Designing a nanobody against a bacterial aldolase

The target is 2,4-dihydroxyhept-2-ene-1,7-dioic acid aldolase from Alphaproteobacteria, possibly a single domain of it. All structures and outcomes here come from computational prediction, and real binding may differ.

Target sequence: MKISESRVETQNAGRYLAQLCKHFAHKLPVELDDTVGSIAFSIGICRLEAQPAALLMRCESPDAAALDQLQTVIADHVARFGWREAPEIVWRSR

Starting nanobody: QVQLQESGGGLVQAGGSLRLSCAASGNTARFRLIGWYRQAPGKEREFVAAISRGGIENYADSVKGRFTISRDNAKNTVYLQMNSLKPEDTAVYYCASDAFAYWGQGTQVTVSS

Predicted structure:
Amino acid sequence: MKISESRVETQNAGRYLAQLCKHFAHKLPVELDDTVGSIAFSIGICRLEAQPAALLMRCESPDAAALDQLQTVIADHVARFGWREAPEIVWRSR
Amino acid sequence: QVQLQESGGGLVQAGGSLRLSCAASGNTARFRLIGWYRQAPGKEREFVAAISRGGIENYADSVKGRFTISRDNAKNTVYLQMNSLKPEDTAVYYCASDAFAYWGQGTQVTVSS
Repeated sequence: MKISESRVETQNAGRYLAQLCKHFAHKLPVELDDTVGSIAFSIGICRLEAQPAALLMRCESPDAAALDQLQTVIADHVARFGWREAPEIVWRSR
Repeated sequence: QVQLQESGGGLVQAGGSLRLSCAASGNTARFRLIGWYRQAPGKEREFVAAISRGGIENYADSVKGRFTISRDNAKNTVYLQMNSLKPEDTAVYYCASDAFAYWGQGTQVTVSS
């Protein structure tokens, strides 16, 4: 498994978590429990946690190409939901 | 804390079928989004299938049409029905709880030609 993580500094983490989970829930397996969410893509799993000042995101994929695709999908959606704030998204390999 | 136990693996001829089970115990309130993963010798662990508590399913392309994931929430168990098995399906199969990143110990599936 290849793993990457991101800590997105934002006061809107709860909203982004809810929007991500709602967006994918019709198409993919999704669970949302309070401040923690999980989304199962065919290319990997994204786990998310909303904290008061940050959205924590963790992507796990079988290989580096799948991980890069998953990171892109997640980042594009967060950027779209946060267009006014324009939060900075940086991924770190683990 | 949830504990996961896989069962149902074994040796089967190509074209055959097996049904794997993933049974949860302990804090089963966290038995929500459950996935199956597999690892063949010399390969990285790969996604096979997942199911949400509400029954939404997703499959890897390599198993679509042959494998079916299902769940019995009353028994806190998720199943993987594997049909039309191929030698390429030979692997250790793991179930995992997404919320805990917990993995079972795995169950071996061996498909002979």

Numbering runs sequentially along each chain, without an antibody scheme, and every mutation is in the nanobody. At the start, its CDR1 loop lies against a target strand, with Arg30 and Arg32 forming salt bridges to target Asp33. In CDR2, Ile56 and Asn58 sit on target Pro29, while framework residues reach target Met1, Ser42 and Ile45. This design is the first running best, and each trial is made from and compared with the running best of the moment.

Trial 1. What happens on changing isoleucine 56 to threonine, serine 97 to arginine and aspartate 98 to glutamate? Ile56 rests on target Leu28 and Pro29. In CDR3, Ser97 has no lasting contact and Asp98 grazes target Ser38.

Prediction: The mutations are predicted to be deleterious, and no reliable pose emerges. Smaller, polar threonine may cover the nonpolar patch less well.

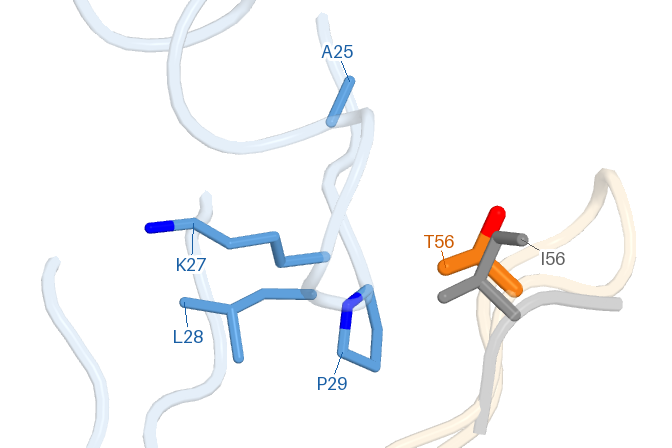
Isoleucine 56 to threonine near target Leu28 and Pro29, with the old side chain gray, the new one orange and target residues blue. Throughout, dashed lines are the polar contacts of just the one model drawn; a bond that most other predictions lack is treated as absent in the text.

Trial 2. How do arginine 30 to glycine and serine 97 to tyrosine fare? Arg30 pairs with target Asp33, while Ser97 has no steady partner.

Prediction: The variant is predicted to bind more weakly, with its placement uncertain. Glycine cannot form the salt bridge, though the bulky tyrosine could also be responsible.

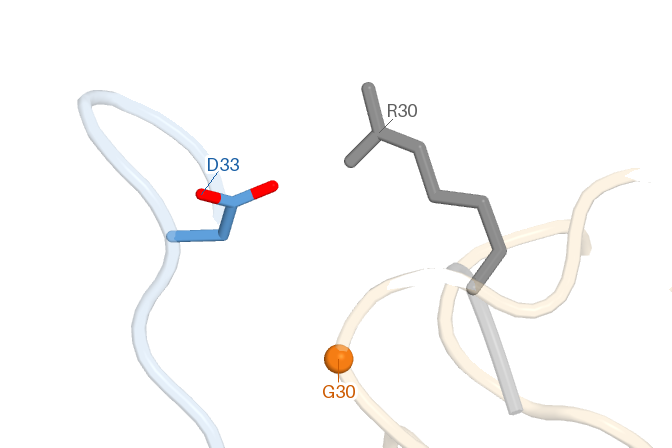
Arginine 30 to glycine, overlaid on the earlier pose, with target Asp33.

Trial 3. What about leucine 33 to valine, asparagine 58 to glutamate and tyrosine 59 to histidine? Leu33 touches target Pro29, Val30, Glu31, Ser38 and Ala40. Asn58 meets target Pro29 and hydrogen-bonds to the Ala40 backbone, and Tyr59 brushes target Ser42.

Prediction: This set is predicted to be strongly beneficial and becomes the running best. Val33 keeps target Pro29 through Glu31, Glu58 spreads over target Leu28, Pro29, Phe41 and Ser42, and His59 remains peripheral. Nanobody Asp61 gains a backbone hydrogen bond with target Ser42, although Arg32 loses its salt bridge. A shorter residue at 33 and a longer one at 58 may seat the nanobody better, but neither is tested alone.

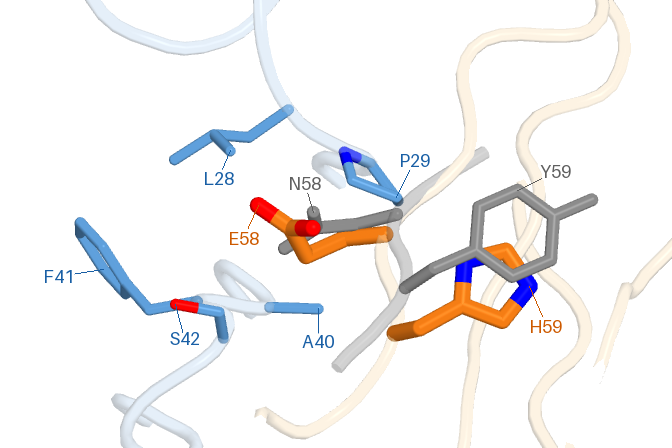
Asparagine 58 to glutamate and tyrosine 59 to histidine, with target Pro29, Phe41 and Ser42.

Trial 4. What follows from valine 33 to isoleucine, glutamate 58 to asparagine and phenylalanine 100 to arginine? Val33 and Glu58 share target Pro29, and Phe100 lies on target Glu31 and Asp33.

Prediction: Much weaker binding is predicted, with no dependable pose. Three packing residues change at once, so the cause is unclear.

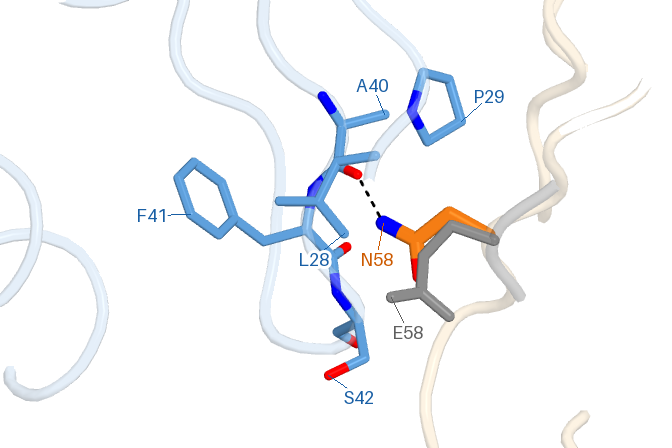
Glutamate 58 to asparagine, with target Leu28, Pro29 and Phe41.

Trial 5. And valine 33 to isoleucine with histidine 59 to tyrosine and phenylalanine 100 to leucine? Val33 covers target Pro29 through Glu31, His59 skims target Ser42, and Phe100 meets target Glu31 and Asp33.

Prediction: These are predicted to be deleterious. The nanobody shifts, Ile33 also reaches target Ser38 and Ala40, and Leu100 moves to target Arg47 and Arg58. Nanobody Phe47 leaves target Ala40 and Ile45, so the added contacts may come at the expense of overall fit.

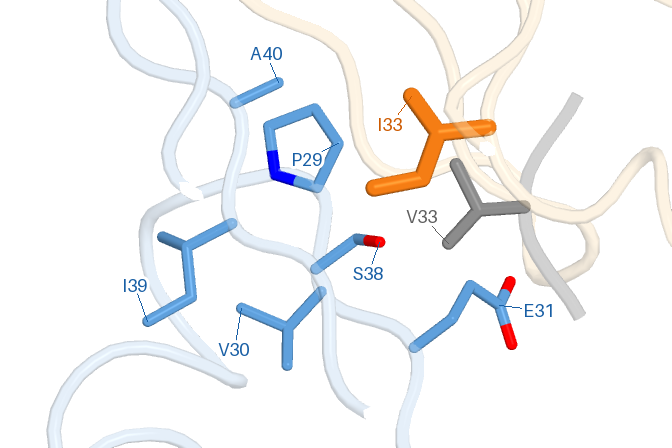
Valine 33 to isoleucine, with target Pro29, Glu31, Ser38 and Ala40.

Trial 6. What do isoleucine 56 to phenylalanine, glutamate 58 to valine and phenylalanine 100 to tyrosine do? Ile56 touches target His26 and Leu28, Glu58 spans target Pro29 and Phe41, and Phe100 contacts target Glu31 and Asp33.

Prediction: The design is predicted to bind far more weakly and has no clear placement. Valine probably lacks glutamate's reach, and a ring at 56 may crowd the target loop.

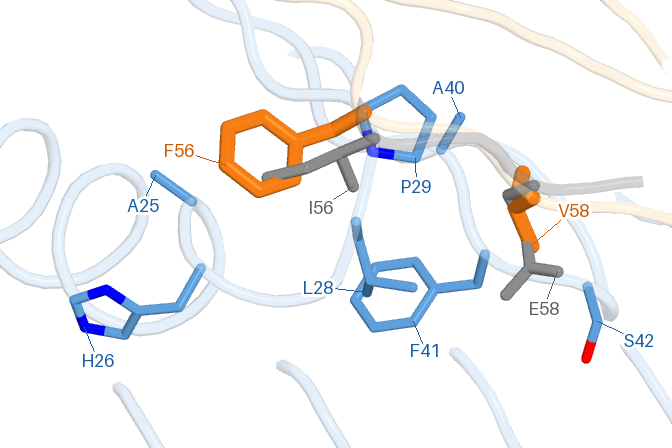
Glutamate 58 to valine and isoleucine 56 to phenylalanine, with target His26, Leu28 and Phe41.

Trial 7. How do aspartate 98 to phenylalanine and phenylalanine 100 to glutamate fare? Asp98 now hydrogen-bonds to target Ser38 and pairs with target Arg47, while Phe100 lies on target Glu31 and Asp33.

Prediction: The pair is predicted to bind more tightly and is carried forward. Phe98 packs against target Ser38, Ile39, Ala40 and Ile45, and makes a backbone hydrogen bond with target Arg47. Glu100 has no steady contact. Covering this largely nonpolar strand surface plausibly outweighs the lost salt bridge.

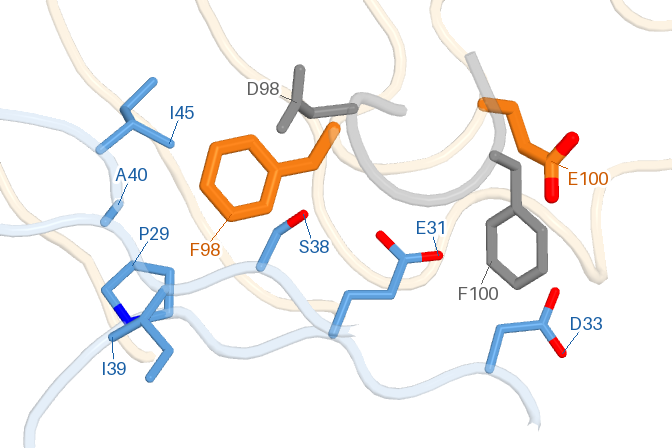
Aspartate 98 to phenylalanine and phenylalanine 100 to glutamate, with target Glu31, Ser38, Ala40 and Ile45.

Trial 8. What about arginine 32 to valine, valine 33 to arginine and alanine 99 to threonine? Val33 packs against target Glu31, which the other two only graze.

Prediction: A strongly deleterious effect is predicted, without a reliable pose. Arginine may be too large for position 33, despite the acidic neighbour.

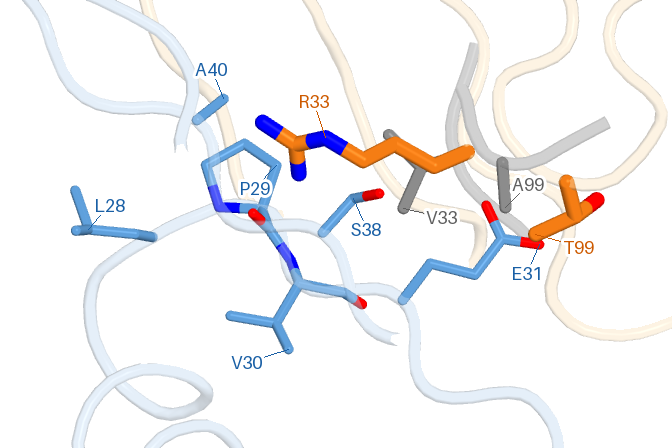
Alanine 99 to threonine and valine 33 to arginine, overlaid on the earlier pose, with target Pro29 and Glu31.

Trial 9. What comes of phenylalanine 31 to isoleucine and glutamate 57 to aspartate? Phe31 has no lasting contact, and Glu57 brushes target Lys27 and Pro29.

Prediction: The variant is predicted to bind much more weakly, and its pose is unresolved. These sparse contacts do not explain the drop.

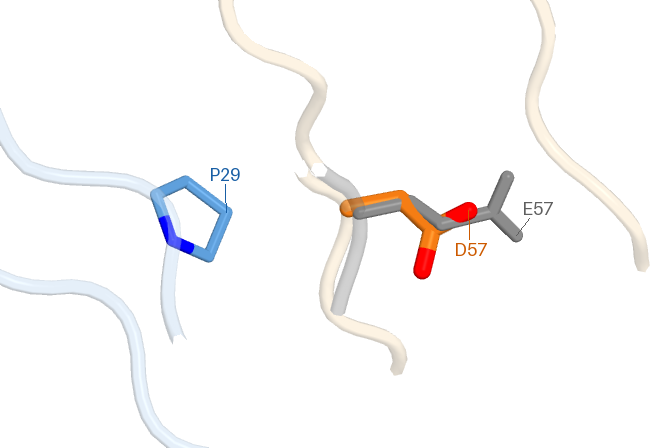
Glutamate 57 to aspartate, overlaid on the earlier pose, with target Pro29.

Trial 10. What happens with phenylalanine 31 to serine, phenylalanine 98 to glycine and alanine 101 to arginine? Only Phe98 has steady contacts, including target Ala40 and Ile45.

Prediction: The set is predicted to be highly deleterious, leaving no trustworthy pose. Removing the ring at 98 is a likely cause.

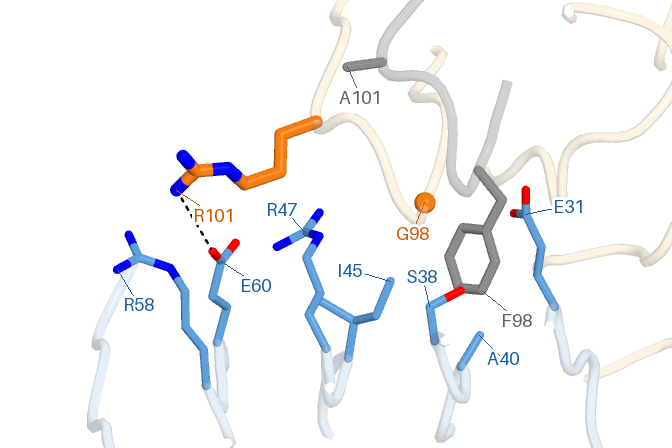
Phenylalanine 98 to glycine and alanine 101 to arginine, with target Ala40, Ile45 and Arg47.

Trial 11. And valine 33 to leucine, isoleucine 51 to phenylalanine and glutamate 58 to glycine? Val33 meets target Glu31, Ile51 skims target Pro29, and Glu58 covers target Leu28, Pro29, Phe41 and Ser42.

Prediction: Far weaker binding is predicted, with no settled placement. Glycine has no side chain to offer at 58, and the two larger residues may add crowding.

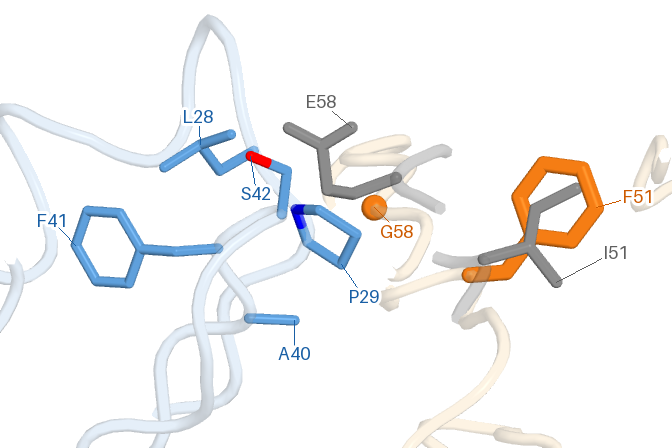
Glutamate 58 to glycine and isoleucine 51 to phenylalanine, overlaid on the earlier pose, with target Pro29 and Phe41.

Trial 12. What about phenylalanine 31 to isoleucine, glycine 54 to aspartate and glutamate 57 to aspartate? Phe31 and Gly54 lack steady contacts, and Glu57 grazes target Lys27 and Pro29.

Prediction: This design is predicted to bind much more tightly and becomes the running best. Ile31 just reaches target Glu31, and Asp57 keeps its light contacts. Nanobody Arg32 and Val33 gain backbone hydrogen bonds to target Glu31. Only Asp54 separates this variant from trial 9, so it makes the difference in this combination. It has no steady contact itself and may act through loop shape.

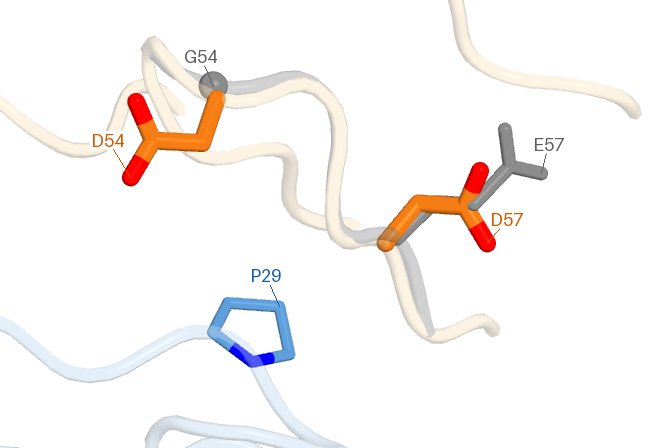
Glutamate 57 to aspartate and glycine 54 to aspartate, with target Pro29.

Trial 13. How do arginine 30 to leucine and arginine 32 to aspartate fare? Arg30 brushes target Glu31, to which Arg32 makes a backbone hydrogen bond.

Prediction: They are predicted to be strongly deleterious, and the pose is uncertain. Trading two positive charges for a negative one probably suits this acidic strand poorly.

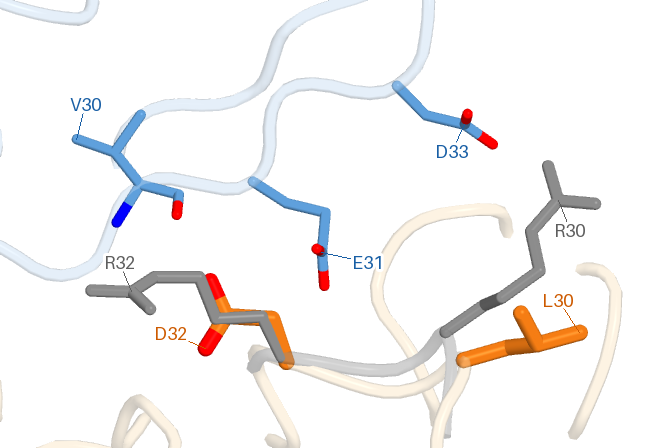
Arginine 32 to aspartate and arginine 30 to leucine, overlaid on the earlier pose, with target Glu31 and Asp33.

Trial 14. What do glutamate 58 to asparagine and glutamate 100 to arginine do? Glu58 spans target Leu28, Pro29, Phe41 and Ser42. Glu100 now forms a salt bridge with target Arg47, though it lies near the like-charged target Glu60.

Prediction: The variant is predicted to bind far more weakly. Asn58 hydrogen-bonds to the target Ala40 backbone but loses Leu28 and Phe41, and Arg100 pairs with target Asp33 instead. The new polar bonds apparently cannot replace what is lost.

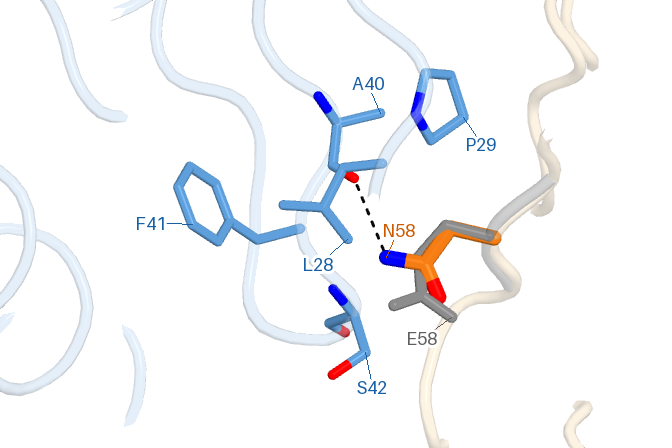
Glutamate 58 to asparagine, with target Leu28, Ala40 and Phe41.

Trial 15. What follows from isoleucine 31 to leucine, valine 33 to isoleucine and glutamate 100 to asparagine? Ile31 skims target Glu31, Val33 makes a backbone hydrogen bond to it, and Glu100 pairs with target Arg47.

Prediction: The effect is predicted to be strongly deleterious. Ile33 keeps its packing, but both backbone bonds to target Glu31 disappear. Neutral Asn100 only grazes target Arg47, which also loses a hydrogen bond from nanobody Tyr37. Both losses may contribute.

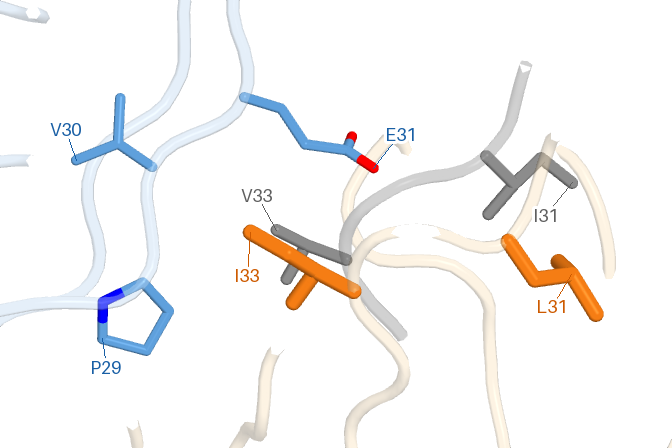
Valine 33 to isoleucine and isoleucine 31 to leucine, with target Pro29, Val30 and Glu31.

Trial 16. What about arginine 32 to serine, valine 33 to glutamate and aspartate 57 to serine? Arg32 and Val33 hold target Glu31 through backbone bonds, while Asp57 brushes target Lys27 and Pro29.

Prediction: Much weaker binding is predicted, with no reliable placement. Glu33 would put a negative charge beside target Glu31, likely repelling it.

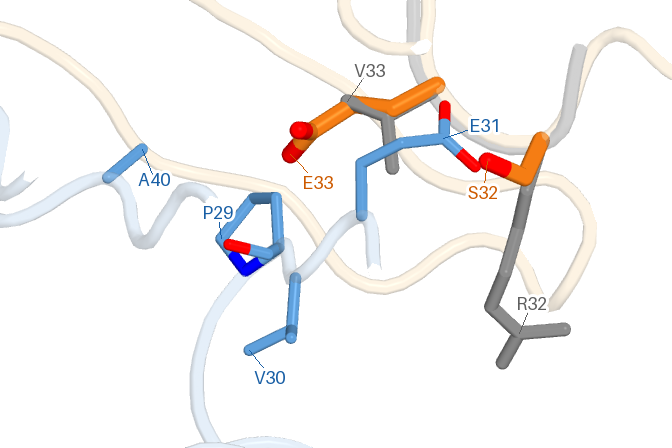
Valine 33 to glutamate and arginine 32 to serine, overlaid on the earlier pose, with target Pro29 and Glu31.

Trial 17. And arginine 30 to lysine, valine 33 to isoleucine and glutamate 100 to leucine? Arg30 grazes target Glu31, Val33 packs and bonds there, and Glu100 pairs with target Arg47.

Prediction: These are predicted to be highly deleterious. Leu100 touches target Arg47 without a salt bridge, and both backbone bonds to target Glu31 vanish, as in trial 15. The repetition suggests that isoleucine's extra carbon disturbs CDR1, though it is never tested alone.

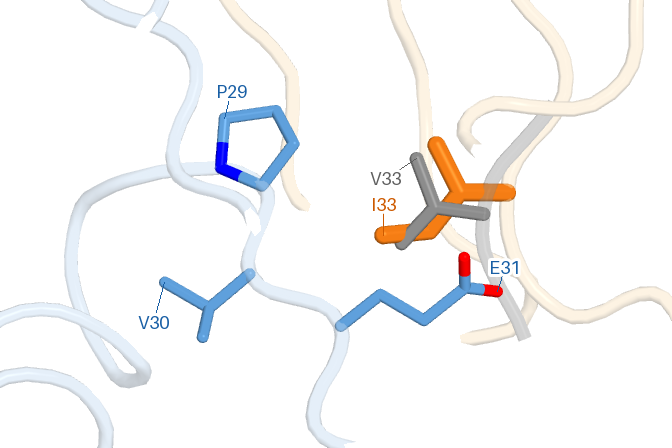
Valine 33 to isoleucine, with target Pro29, Val30 and Glu31.

Trial 18. What happens with valine 33 to leucine, glutamate 58 to asparagine and histidine 59 to tyrosine? Val33 and Glu58 both pack against target Pro29, and His59 skims target Ser42.

Prediction: The design is predicted to bind much more weakly, without a dependable pose. This reverses trial 3, suggesting that those mutations still matter as a group.

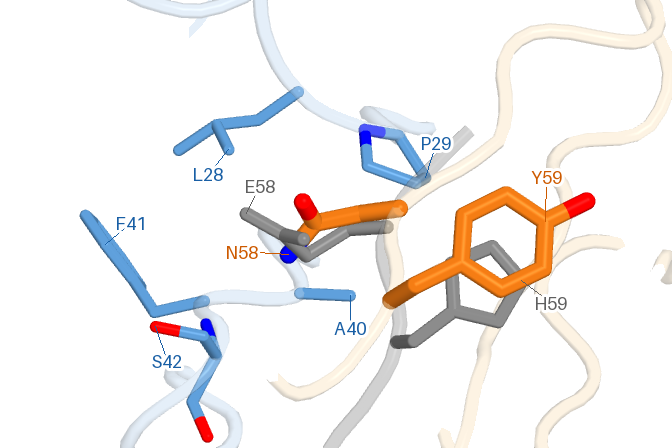
Glutamate 58 to asparagine and histidine 59 to tyrosine, with target Pro29, Phe41 and Ser42.

Trial 19. How do isoleucine 31 to tyrosine, aspartate 57 to glutamate and glutamate 58 to threonine fare? Ile31 grazes target Glu31, Asp57 brushes target Lys27 and Pro29, and Glu58 reaches from target Leu28 to Phe41.

Prediction: A strongly deleterious effect is predicted. Thr58 hydrogen-bonds to the target Ala40 backbone but loses Leu28. Nanobody Arg32 trades its backbone bond to target Glu31 for a salt bridge, and Glu100 loses target Arg47. The shorter residue at 58 may alter how the whole nanobody sits.

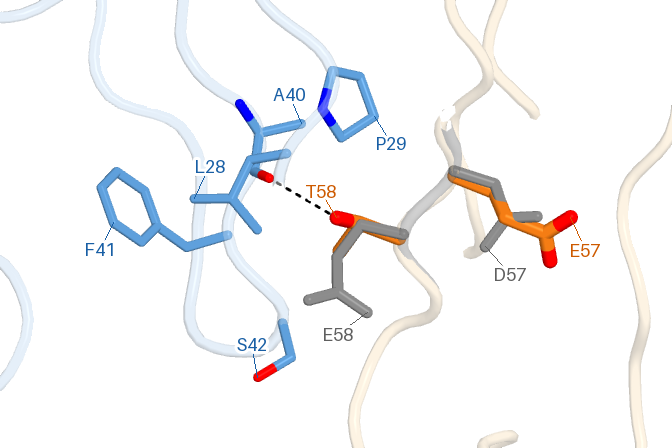
Glutamate 58 to threonine and aspartate 57 to glutamate, with target Leu28, Ala40 and Phe41.

The overall best is the design from trial 12, which also carries the mutations of trials 3 and 7. Its interface is modelled with confidence, and it is predicted to bind much more tightly than the start.

Final nanobody: QVQLQESGGGLVQAGGSLRLSCAASGNTARIRVIGWYRQAPGKEREFVAAISRDGIDEHADSVKGRFTISRDNAKNTVYLQMNSLKPEDTAVYYCASFAEAYWGQGTQVTVSS

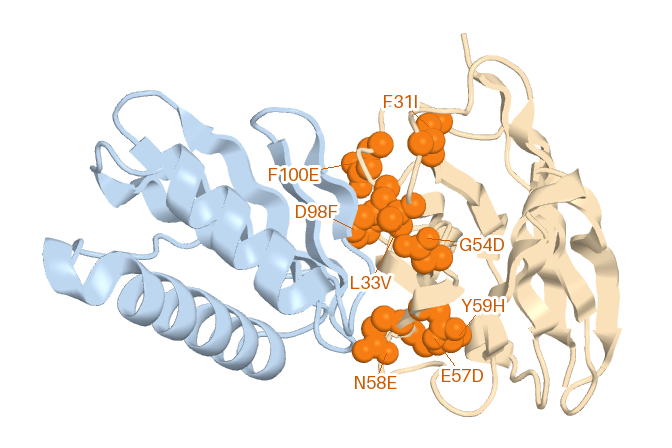
The final complex, with the target pale blue, the nanobody pale orange and side chains that differ from the start as orange spheres.

For this target, the predictions favor a compact valine at nanobody position 33, with backbone bonds from positions 32 and 33 to target Glu31. They favor isoleucine at 56 against the target's His26 to Leu28 loop, and a long glutamate at 58 spanning target Leu28, Pro29, Phe41 and Ser42. CDR3 does best with an aromatic ring at 98 over target Ala40 and Ile45, and an acid at 100 facing target Arg47. Framework Tyr37, Phe47 and Asp61 support the interface, and Asp54 helps alongside Ile31 and Asp57 without a steady contact of its own.

The predictions disfavor larger or charged residues at 33, shorter ones at 58, glycine at 98, and acids in CDR1 near target Glu31. Because the mutations come in groups, most of these preferences remain inferences.